Predicted effects of mutations in a minibinder against Clostridia alpha-L-fucosidase

The target is alpha-L-fucosidase from Clostridia, possibly a single domain of it, and the binder is a 93-residue minibinder.

Target sequence: MQARYCSHPEFDPYQWVRAFKAAGMKGLLLTCQHHEGFCLWPSEYTEFSVRNSPWKDGKGDIVKEVSEACHAEGLKFGVYLSPWEMHEKTYGTPEYDVFFKNWLSELCSNYGELFCVWFDGACRSKDKLQDYDWDGYYDIIRRLQPEREGMPARY

Starting binder sequence: MDKEELVKEYVEEVLDLIEEYIKPINPEIVEEYKEPGRKLGDAFKDDPHIVINLLRELIFPALALIEDLETSKRFLKESVKILDEFYEAYKSA

This is the structural model for those sequences.
């Protein structure tokens, strides 16, 4: 189709938001990070993120672009992240809770109103090694997203 | 195979799967899924970690359109299989 495209084709989250709206969805829940640990935002707490991507020379922020498209189009924006993940070296220690709380704080502080912050505490392994500070996680969300309405927090 | 070829292959598989399930429901919106998916693959051709997370976000609204439970289960199972194969392919590359 294009024999020569411009050297850096643009990611267009507005087309995504329109697909969600065409499906009748009232909100978009972005998988910001999953079990492998890679972050779609330029977290200060890991290099395993869009910082480690050639896209926009590591200066891009996918969470920002999707959240802005949602807000501009009137689609509610929420974030998913996984407390169970396989990359962070502090996993299995109390320091991991501080690390995960830092991720929650970044997502809850920097991307506007979130209709949902969802994380799945279900262990994929029988040998779960982390004692998650769930109450601390919820305290951060309540403090930084106090106007969240209509959707209960989910595990 | 290099990252760009992997990304292109698996994006095309997901978009073809989405088209297969959405076209019978509403052919008018098929391109609203495929065009963003193609742009995703082009923009992040060297970033399979980014692509796999964002492909989930195209799968979810397609899944929401499928009203027949058995059809939706089949779509989800096929989608997960493609994403698992994609992860294993780029993890090994």
């Amino acid at each position: 189709m294009q024999a020569r495209y411009c050297s850096h084709p643009e990611f267009d989250p507005y087309q995504w938001v329109r697909a969600f709206k065409a499906a009748g969805m009232k909100g978009l829940l972005l998988t910001c990070q999953h079990h492998e640990g890679f972050c779609l935002w330029p977290s200060e707490y890991t290099e395993f993120s869009v910082r480690n991507s050639p896209w926009k020379d590591g200066k891009g922020d996918i969470v920002k672009e999707v959240s802005e498209a949602c807000h501009a189009e009137g689609l509610k924006f929420g974030v998913y992240l996984s407390p169970w993940e396989m990359h962070e070296k502090t996993y299995g220690t109390p320091e991991y809770d501080v690390f995960f709380k830092n991720w929650l704080s970044e997502l809850c502080s920097n991307y506007g109103e979130l209709f949902c912050v969802w994380f799945d505490g279900a262990c994929r392994s029988k040998d779960k090694l982390q004692d998650y500070d769930w109450d601390g996680y919820y305290d951060i969300i309540r403090r930084l997203q106090p106007e969240r309405e209509g959707m209960p927090a989910r595990y | 195979m290099d990252k760009e070829e992997l990304v292109k292959e698996y994006v095309e598989e997901v978009l073809d799967l989405i088209e297969e399930y959405i076209k019978p429901i509403n052919p008018e919106i098929v391109e609203e899924y495929k065009e963003p998916g193609r742009k995703l693959g082009d923009a992040f051709k060297d970033d399979p970690h980014i692509v796999i997370n964002l492909l989930r976000e195209l799968i979810f609204p397609a899944l929401a359109l499928i009203e027949d439970l058995e059809t939706s289960k089949r779509f989800l199972k096929e989608s997960v299989k493609i994403l698992d194969e994609f992860y294993e392919a780029y993890k090994s590359a």

The structures and binding effects described here are all computed; none has been measured.

Trial 1 makes a single mutation, E57K, in helix 3 of the binder. In the starting design, the E57 side chain hydrogen-bonds to T31 of the target, including its backbone, and lies against target residues W16 and L30. The mutation is predicted to weaken binding greatly, so the starting design remains the running best. The model gives no reliable placement for K57, so there are no new contacts to read. A likely reason is charge: lysine replaces a negative group with a positive one beside the nonpolar surfaces of W16 and L30.

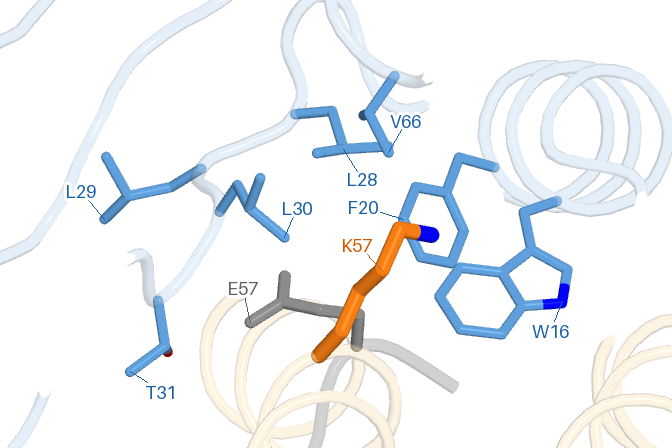
Close-up of the binder mutation E57K, with the old side chain in gray, the new one in orange and target residues, including W16, L30 and T31, in blue. Each close-up shows one of several predicted models, with close polar atoms joined by dashes; the discussion ignores those that don't recur across predictions.

Trial 2 introduces L54F, also in helix 3. L54 sits in a nonpolar cluster, touching F11, W16, L40 and I62 of the target. The mutant is a poorer predicted binder, by a plain margin, and is not carried forward. Again the modelled complex is too uncertain to show where the new side chain goes. Phenylalanine is as nonpolar as leucine but larger, so the space among those four target residues may be too tight for it.

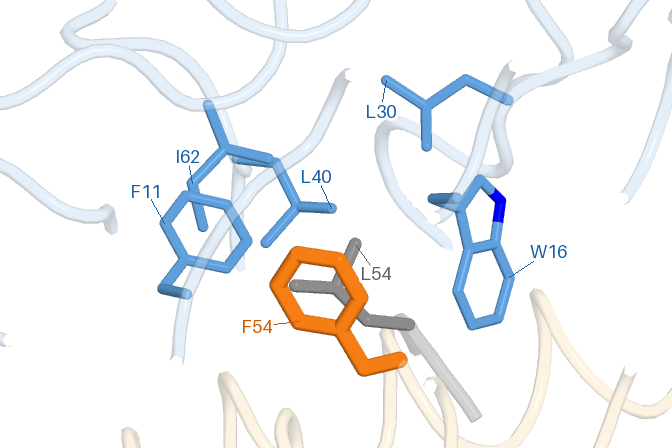
Close-up of the binder mutation L54F beside target residues F11, W16, L30, L40 and I62.

Trial 3 combines L40Y in helix 2 with Y87F in helix 4. In the running best, L40 rests on the target's W16, while Y87 lies against the target's E36. The pair underperforms in silico, and the running best stands. Neither new residue has a trustworthy position, and the two mutations cannot be told apart here. One possibility is that tyrosine is too bulky beside W16; another is that F87, without the hydroxyl group, is less suited to the charged E36.

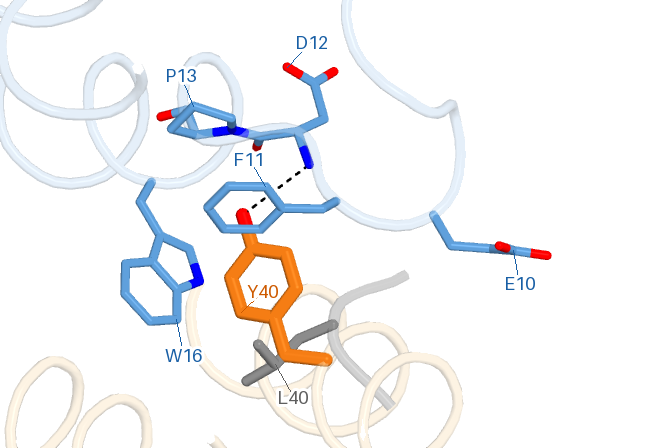
Close-up of the binder mutation L40Y near target residues E10, F11, D12, P13 and W16.

Trial 4 pairs E35S in helix 2 with L54N in helix 3. E35 only grazes Q15 of the target, whereas L54 fills the nonpolar cluster of F11, W16, L40 and I62. Together the mutations are expected to hurt binding badly, and they are dropped. The model settles on no dependable arrangement for either residue. Asparagine is polar and would sit poorly among nonpolar target side chains, which may explain much of the loss, though the contribution of E35S is not isolated.

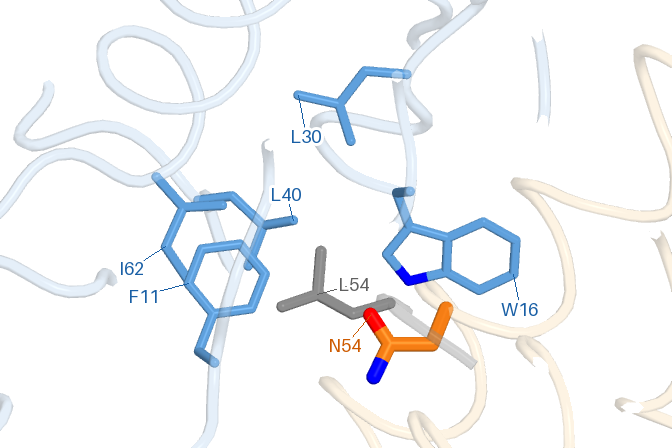
Close-up of the binder mutation L54N beside target residues F11, W16, L30, L40 and I62.

Trial 5 makes N53L in helix 3. N53 lies against L40 of the target, a polar side chain facing a nonpolar one. With leucine in its place, the modelled interface improves, and this design becomes the running best. L53 touches the same target residue, L40, so the list of neighbors does not change. What changes is the match in polarity: leucine against leucine is probably more favorable than asparagine against leucine.

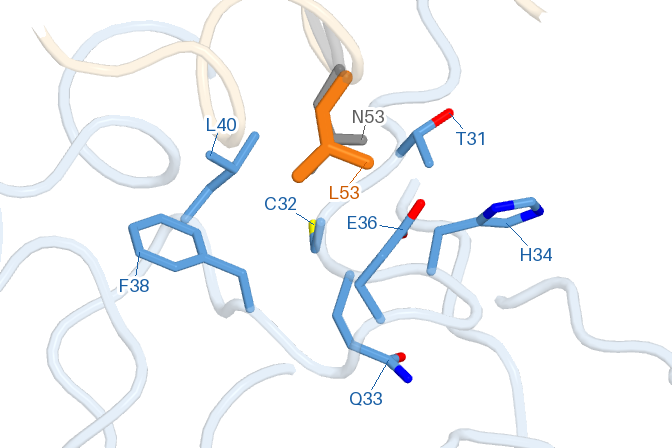
Close-up of the binder mutation N53L near target residues T31, C32, Q33, H34, E36, F38 and L40.

Trial 6 adds P36L in helix 2 and Y87H in helix 4 to that design. P36 lies against Q15 and W16 of the target, and Y87 against E36. The double mutant is predicted to strengthen binding by a large margin and becomes the running best. L36 keeps both of its neighbors, and H87 both touches E36 and hydrogen-bonds to it. Elsewhere the binder's Y33 now meets the target's F20, while K39 loses its contact with Q15 and L54 its contact with W16. The new polar link to E36 and the larger nonpolar side chain near W16 may both help, but the trial does not separate them.

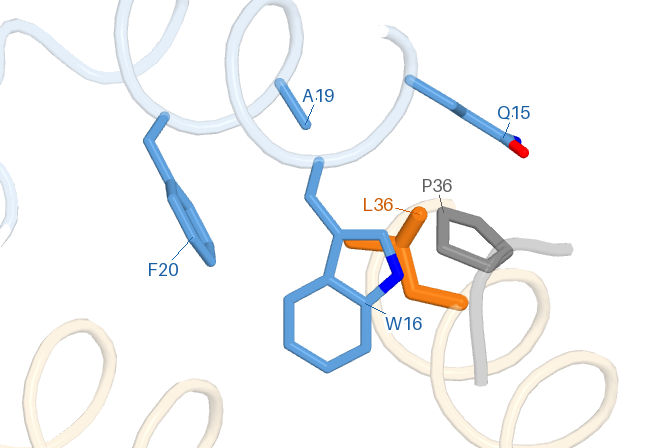
Close-up of the binder mutation P36L beside target residues Q15, W16, A19 and F20.

Trial 7 tests D42Q, near the end of helix 2. D42 makes only marginal contact with H8 and P9 of the target. The predicted effect is close to nil, and the running best is kept. Q42 has no lasting contact with the target. Since the original residue contributed little there, exchanging a charged side chain for a neutral polar one probably costs little.

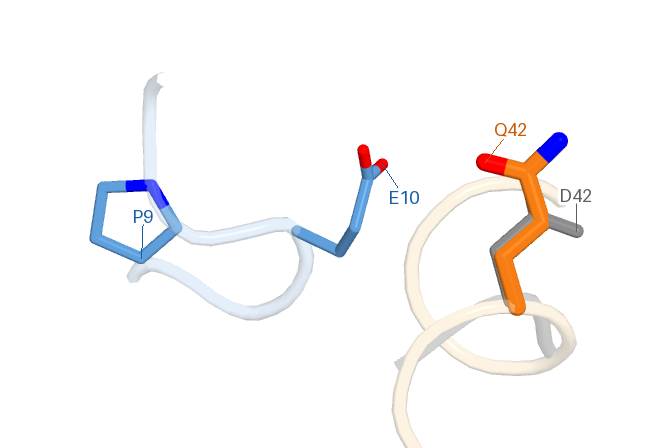
Close-up of the binder mutation D42Q near target residues P9 and E10.

Trial 8 repeats D42Q and adds E31K, both in helix 2. E31 has no stable contact with the target, and D42 again only skims H8 and P9. In silico the pair performs about as well as the running best, which is retained. K31 finds no stable partner either, and Q42 just reaches P9. Both positions seem to lie at the margin of the interface, where even a reversal of charge at position 31 has little predicted effect.

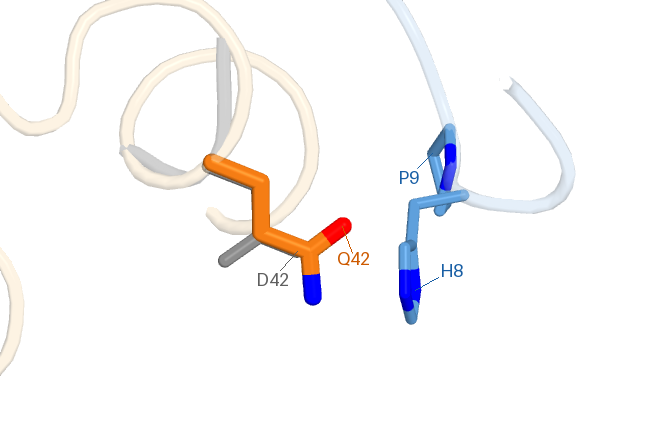
Close-up of the binder mutation D42Q near target residues H8 and P9.

Trial 9 brings together D42E in helix 2, K45A in the following loop and E57Y in helix 3. D42 and K45 have only faint contact with the target, at H8 and P9 for the first and H8 for the second. E57 hydrogen-bonds to T31 and lies against W16 and L30. The triple mutant is a much poorer predicted binder and is set aside. E42 now rests on P9, A45 touches nothing steadily, and Y57 spreads over W16, F20, L29 and L30 but loses the hydrogen bonds to T31. The bulk of tyrosine at position 57 may be the main problem, although the other two mutations cannot be excluded.

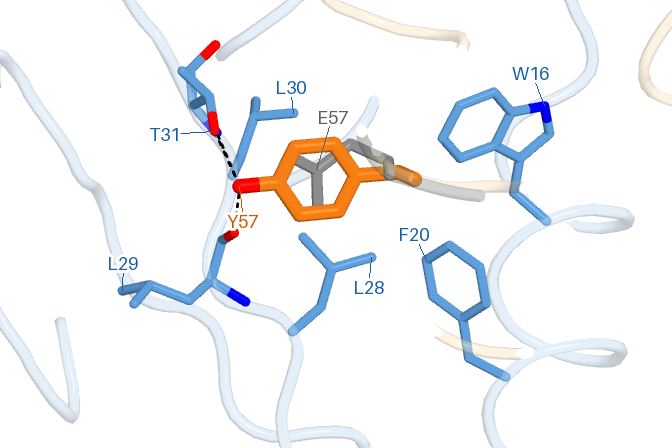
Close-up of the binder mutation E57Y near target residues W16, F20, L28, L29, L30 and T31.

Trial 10 makes three mutations in helix 2: Y33F, D42Q and A43I. Y33 touches the target's F20, D42 barely meets H8 and P9, and A43 lies against E10 and F11. The combination outperforms the running best in silico and replaces it. I43 keeps E10 and F11 and adds P9, whereas F33 only just reaches A19 and Q42 makes no steady contact. The binder's I29 also gains A22 and A23, and its A64 gains M25. Because D42Q had almost no predicted effect by itself, the gain more likely comes from Y33F, A43I or both. The wider nonpolar surface of isoleucine is a plausible contributor.

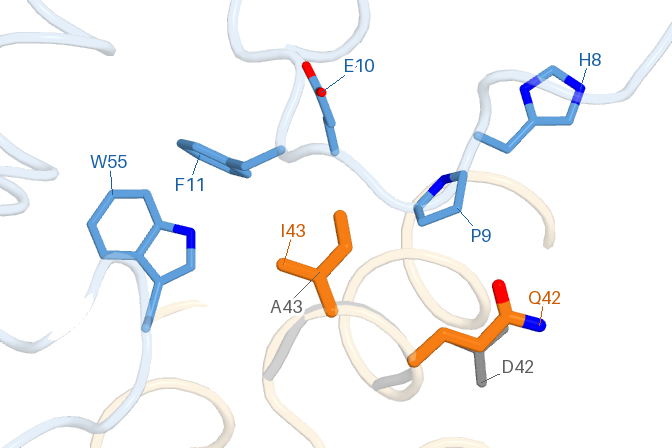
Close-up of the binder mutations A43I and D42Q near target residues H8, P9, E10, F11 and W55.

Trial 11 joins H49Y and E57A, both in helix 3. H49 lies against F38 and F48 of the target, while E57 has its hydrogen bonds to T31 and its contacts with W16 and L30. The modelled strength is essentially unchanged, and the running best stays in place. Y49 keeps both phenylalanines and adds E36. A57 still touches L30, and its backbone hydrogen-bonds to T31. The binder's L36, L53 and L54 also pick up A19, T31 and W16 respectively. Losing the glutamate side chain therefore seems affordable when its replacement is small and uncharged, perhaps because these other contacts compensate.

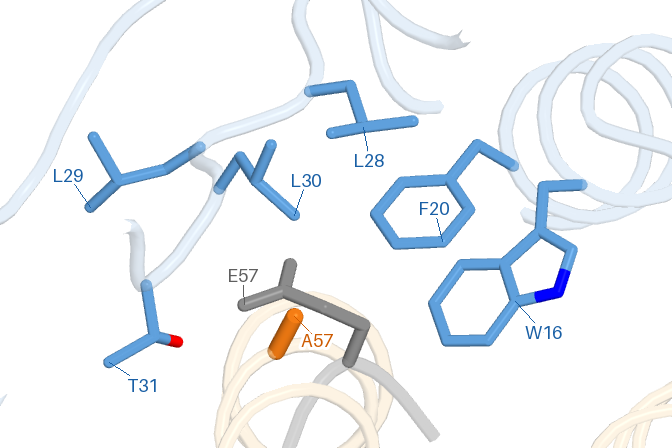
Close-up of the binder mutation E57A near target residues W16, F20, L28, L29, L30 and T31.

Trial 12 makes H49Y alone. As before, H49 lies against the target's F38 and F48. The mutation is expected neither to help nor to hurt appreciably, so it is not adopted. Y49 touches E36 as well as the two phenylalanines, and the binder's R56 forms a salt bridge with E36. Histidine and tyrosine are both aromatic, which may be why either is accepted beside F38 and F48. The extra contacts bring no clear predicted benefit.

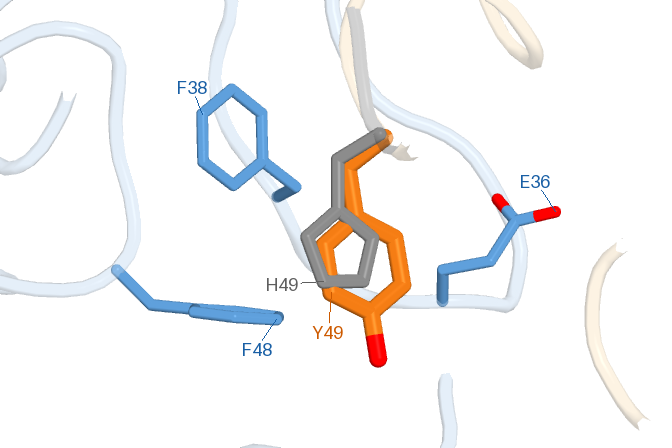
Close-up of the binder mutation H49Y beside target residues E36, F38 and F48.

Trial 13 changes four residues: I29L, E35Q and I43L in helix 2, and R56D in helix 3. I29 touches A22 and A23 of the target, E35 hydrogen-bonds to Q15, I43 covers P9, E10 and F11, and R56 lies against T31 and H34. This design is predicted to bind far more weakly than the running best, which is unchanged. No mutated residue can be placed with confidence. R56D reverses a charge on a side of the binder that faces the negative E36, a plausible source of trouble, but four simultaneous mutations leave the cause open.

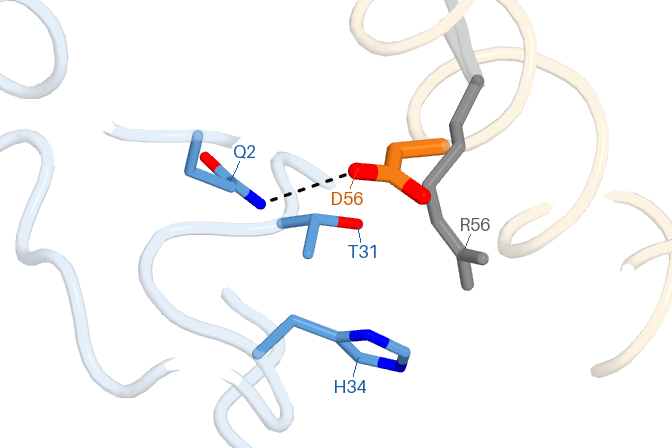
Close-up of the binder mutation R56D near target residues Q2, T31 and H34.

Trial 14 makes E35D in helix 2. E35 hydrogen-bonds to the target's Q15. The shorter side chain leaves predicted binding about level, and the running best is kept. D35 still hydrogen-bonds to Q15, and the binder's E32 now does so too. Aspartate has the same charge as glutamate, which probably explains why the exchange is tolerated.

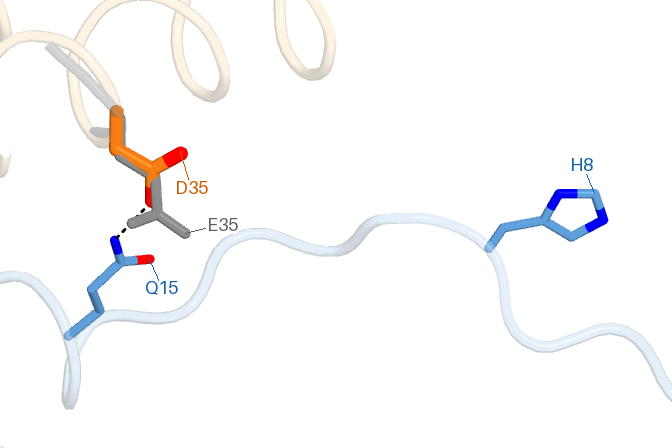
Close-up of the binder mutation E35D near target residues H8 and Q15.

Trial 15 makes I43M in helix 2. I43 covers P9, E10 and F11 of the target. The mutant underperforms in silico by a plain margin and is discarded. M43 keeps all three neighbors and even adds W55, while the binder's I29 loses A22. The contacts do not readily explain the result; the different shape of methionine may fill the space less well.

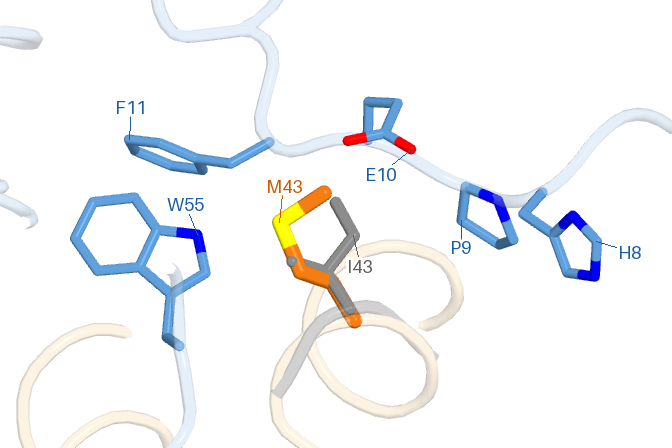
Close-up of the binder mutation I43M near target residues H8, P9, E10, F11 and W55.

Trial 16 pairs K39F in helix 2 with L53M in helix 3. K39 hydrogen-bonds to the target's Q15, and L53 lies against L40. The modelled interface deteriorates severely, and neither mutation is kept. F39 loses the hydrogen bond and merely brushes R4, H8 and Q15. M53 touches T31, C32, Q33 and L40, more of the target than L53 did. Around them, the binder's L54 exchanges F11 for W16, L40 gains F11, L58 loses W16 and P61 loses M25. Placing a nonpolar aromatic ring among polar target residues is a likely fault, but L53M may share the blame.

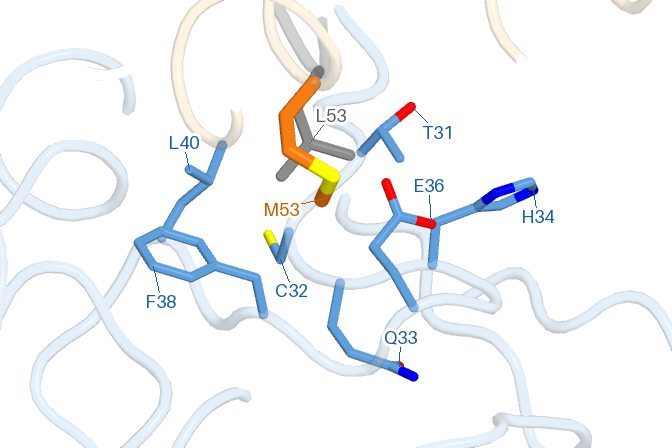
Close-up of the binder mutation L53M near target residues T31, C32, Q33, H34, E36, F38 and L40.

Trial 17 combines L6V in helix 1, L40A in helix 2, D47N in the loop after it and E57A in helix 3. L6 has no steady contact with the target, and L40 rests on W16. D47 hydrogen-bonds to S53 and touches P54, while E57 hydrogen-bonds to T31 and lies against W16 and L30. The quadruple mutant is a better predicted binder and becomes the running best. V6 and A40 make no steady contact, N47 moves to F38, and A57 hydrogen-bonds to T31 through its backbone. The binder's F33 gains A19 and A23 and its L36 gains A19, but I50 loses I62, and L54 loses F11 and I62. The contacts do not explain the gain clearly, and no single mutation can claim it.

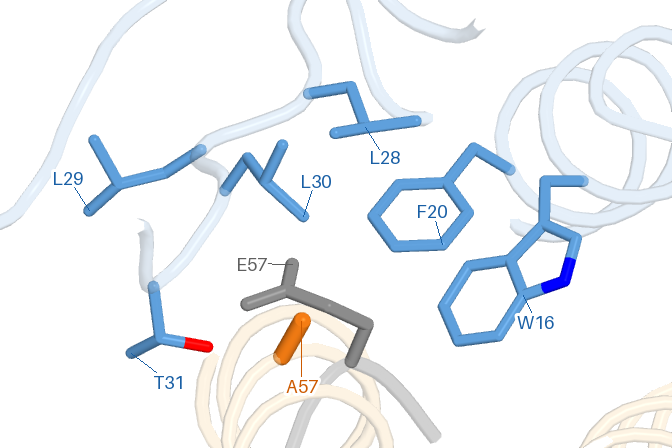
Close-up of the binder mutation E57A near target residues W16, F20, L28, L29, L30 and T31.

Trial 18 makes L54Q, L58Q and P61S, all in helix 3. L54 and L58 both lie against the target's W16, and P61 touches F20 and M25. The triple mutant is predicted to bind far less well, and the running best holds. Q54 still touches W16, but Q58 has no steady contact and S61 keeps only F20. The whole binder shifts on the target, and its I29 and F33 lose their alanine neighbors. Putting three polar side chains against a largely nonpolar surface probably accounts for the decline, though their shares are unknown.

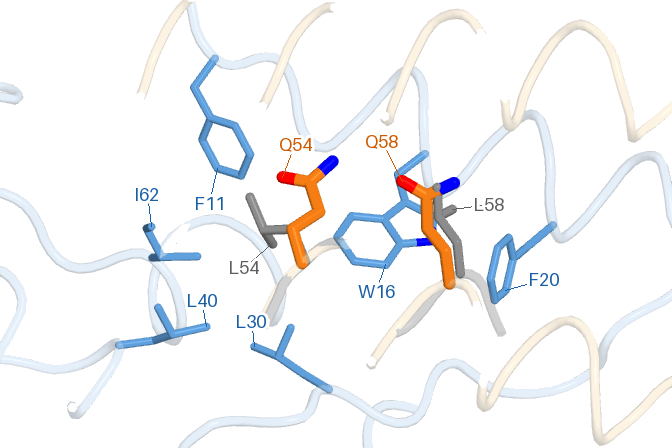
Close-up of the binder mutations L54Q and L58Q near target residues F11, W16, F20, L30, L40 and I62.

The overall best design is the one from trial 17, which is predicted to bind far better than the starting design.

Final binder sequence: MDKEEVVKEYVEEVLDLIEEYIKPINPEIVEEFKELGRKAGQIFKDNPHIVILLLRALIFPALALIEDLETSKRFLKESVKILDEFHEAYKSA

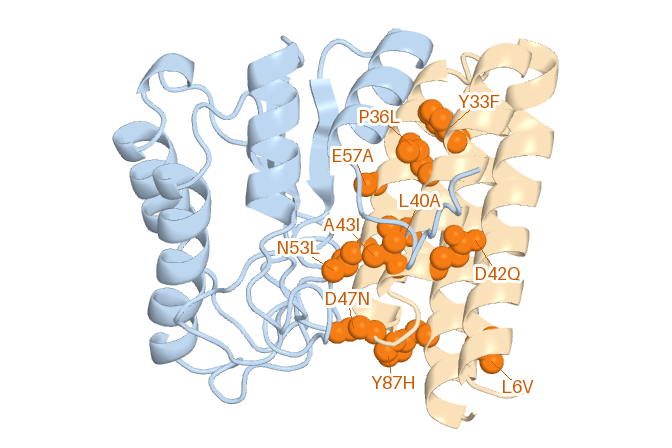
The whole final complex, with the target in pale blue, the binder in pale orange and the side chains that differ from the start shown as orange spheres.

Taken together, the predictions favor a binder that sets nonpolar side chains of the right size against this target and keeps a few polar links around them. At the center, binder positions 54 and 58 face the target's W16, and leucine is the favored choice at both. Phenylalanine at 54 is predicted to hurt, and the designs with asparagine or glutamine there fare far worse, although other mutations accompany them. Leucine is also favored at 53, beside L40, and isoleucine at 43, against P9, E10 and F11, where methionine is a poorer predicted choice. Leucine at 36 belongs to a much improved design, but it arrived together with histidine at 87, which hydrogen-bonds to E36.

Position 57, near T31, appears to want something small and uncharged if glutamate is replaced: alanine is tolerated, lysine is strongly disfavored, and tyrosine appears in a design that fares much worse. Near Q15, an acidic residue at 35 and lysine at 39 supply hydrogen bonds, and the predictions give reason to avoid a large aromatic side chain at 39. Position 49 accepts histidine or tyrosine beside F38 and F48, while position 42 tolerates either aspartate or glutamine. Extra contacts alone are a poor guide, since several mutations gain neighbors without any predicted benefit.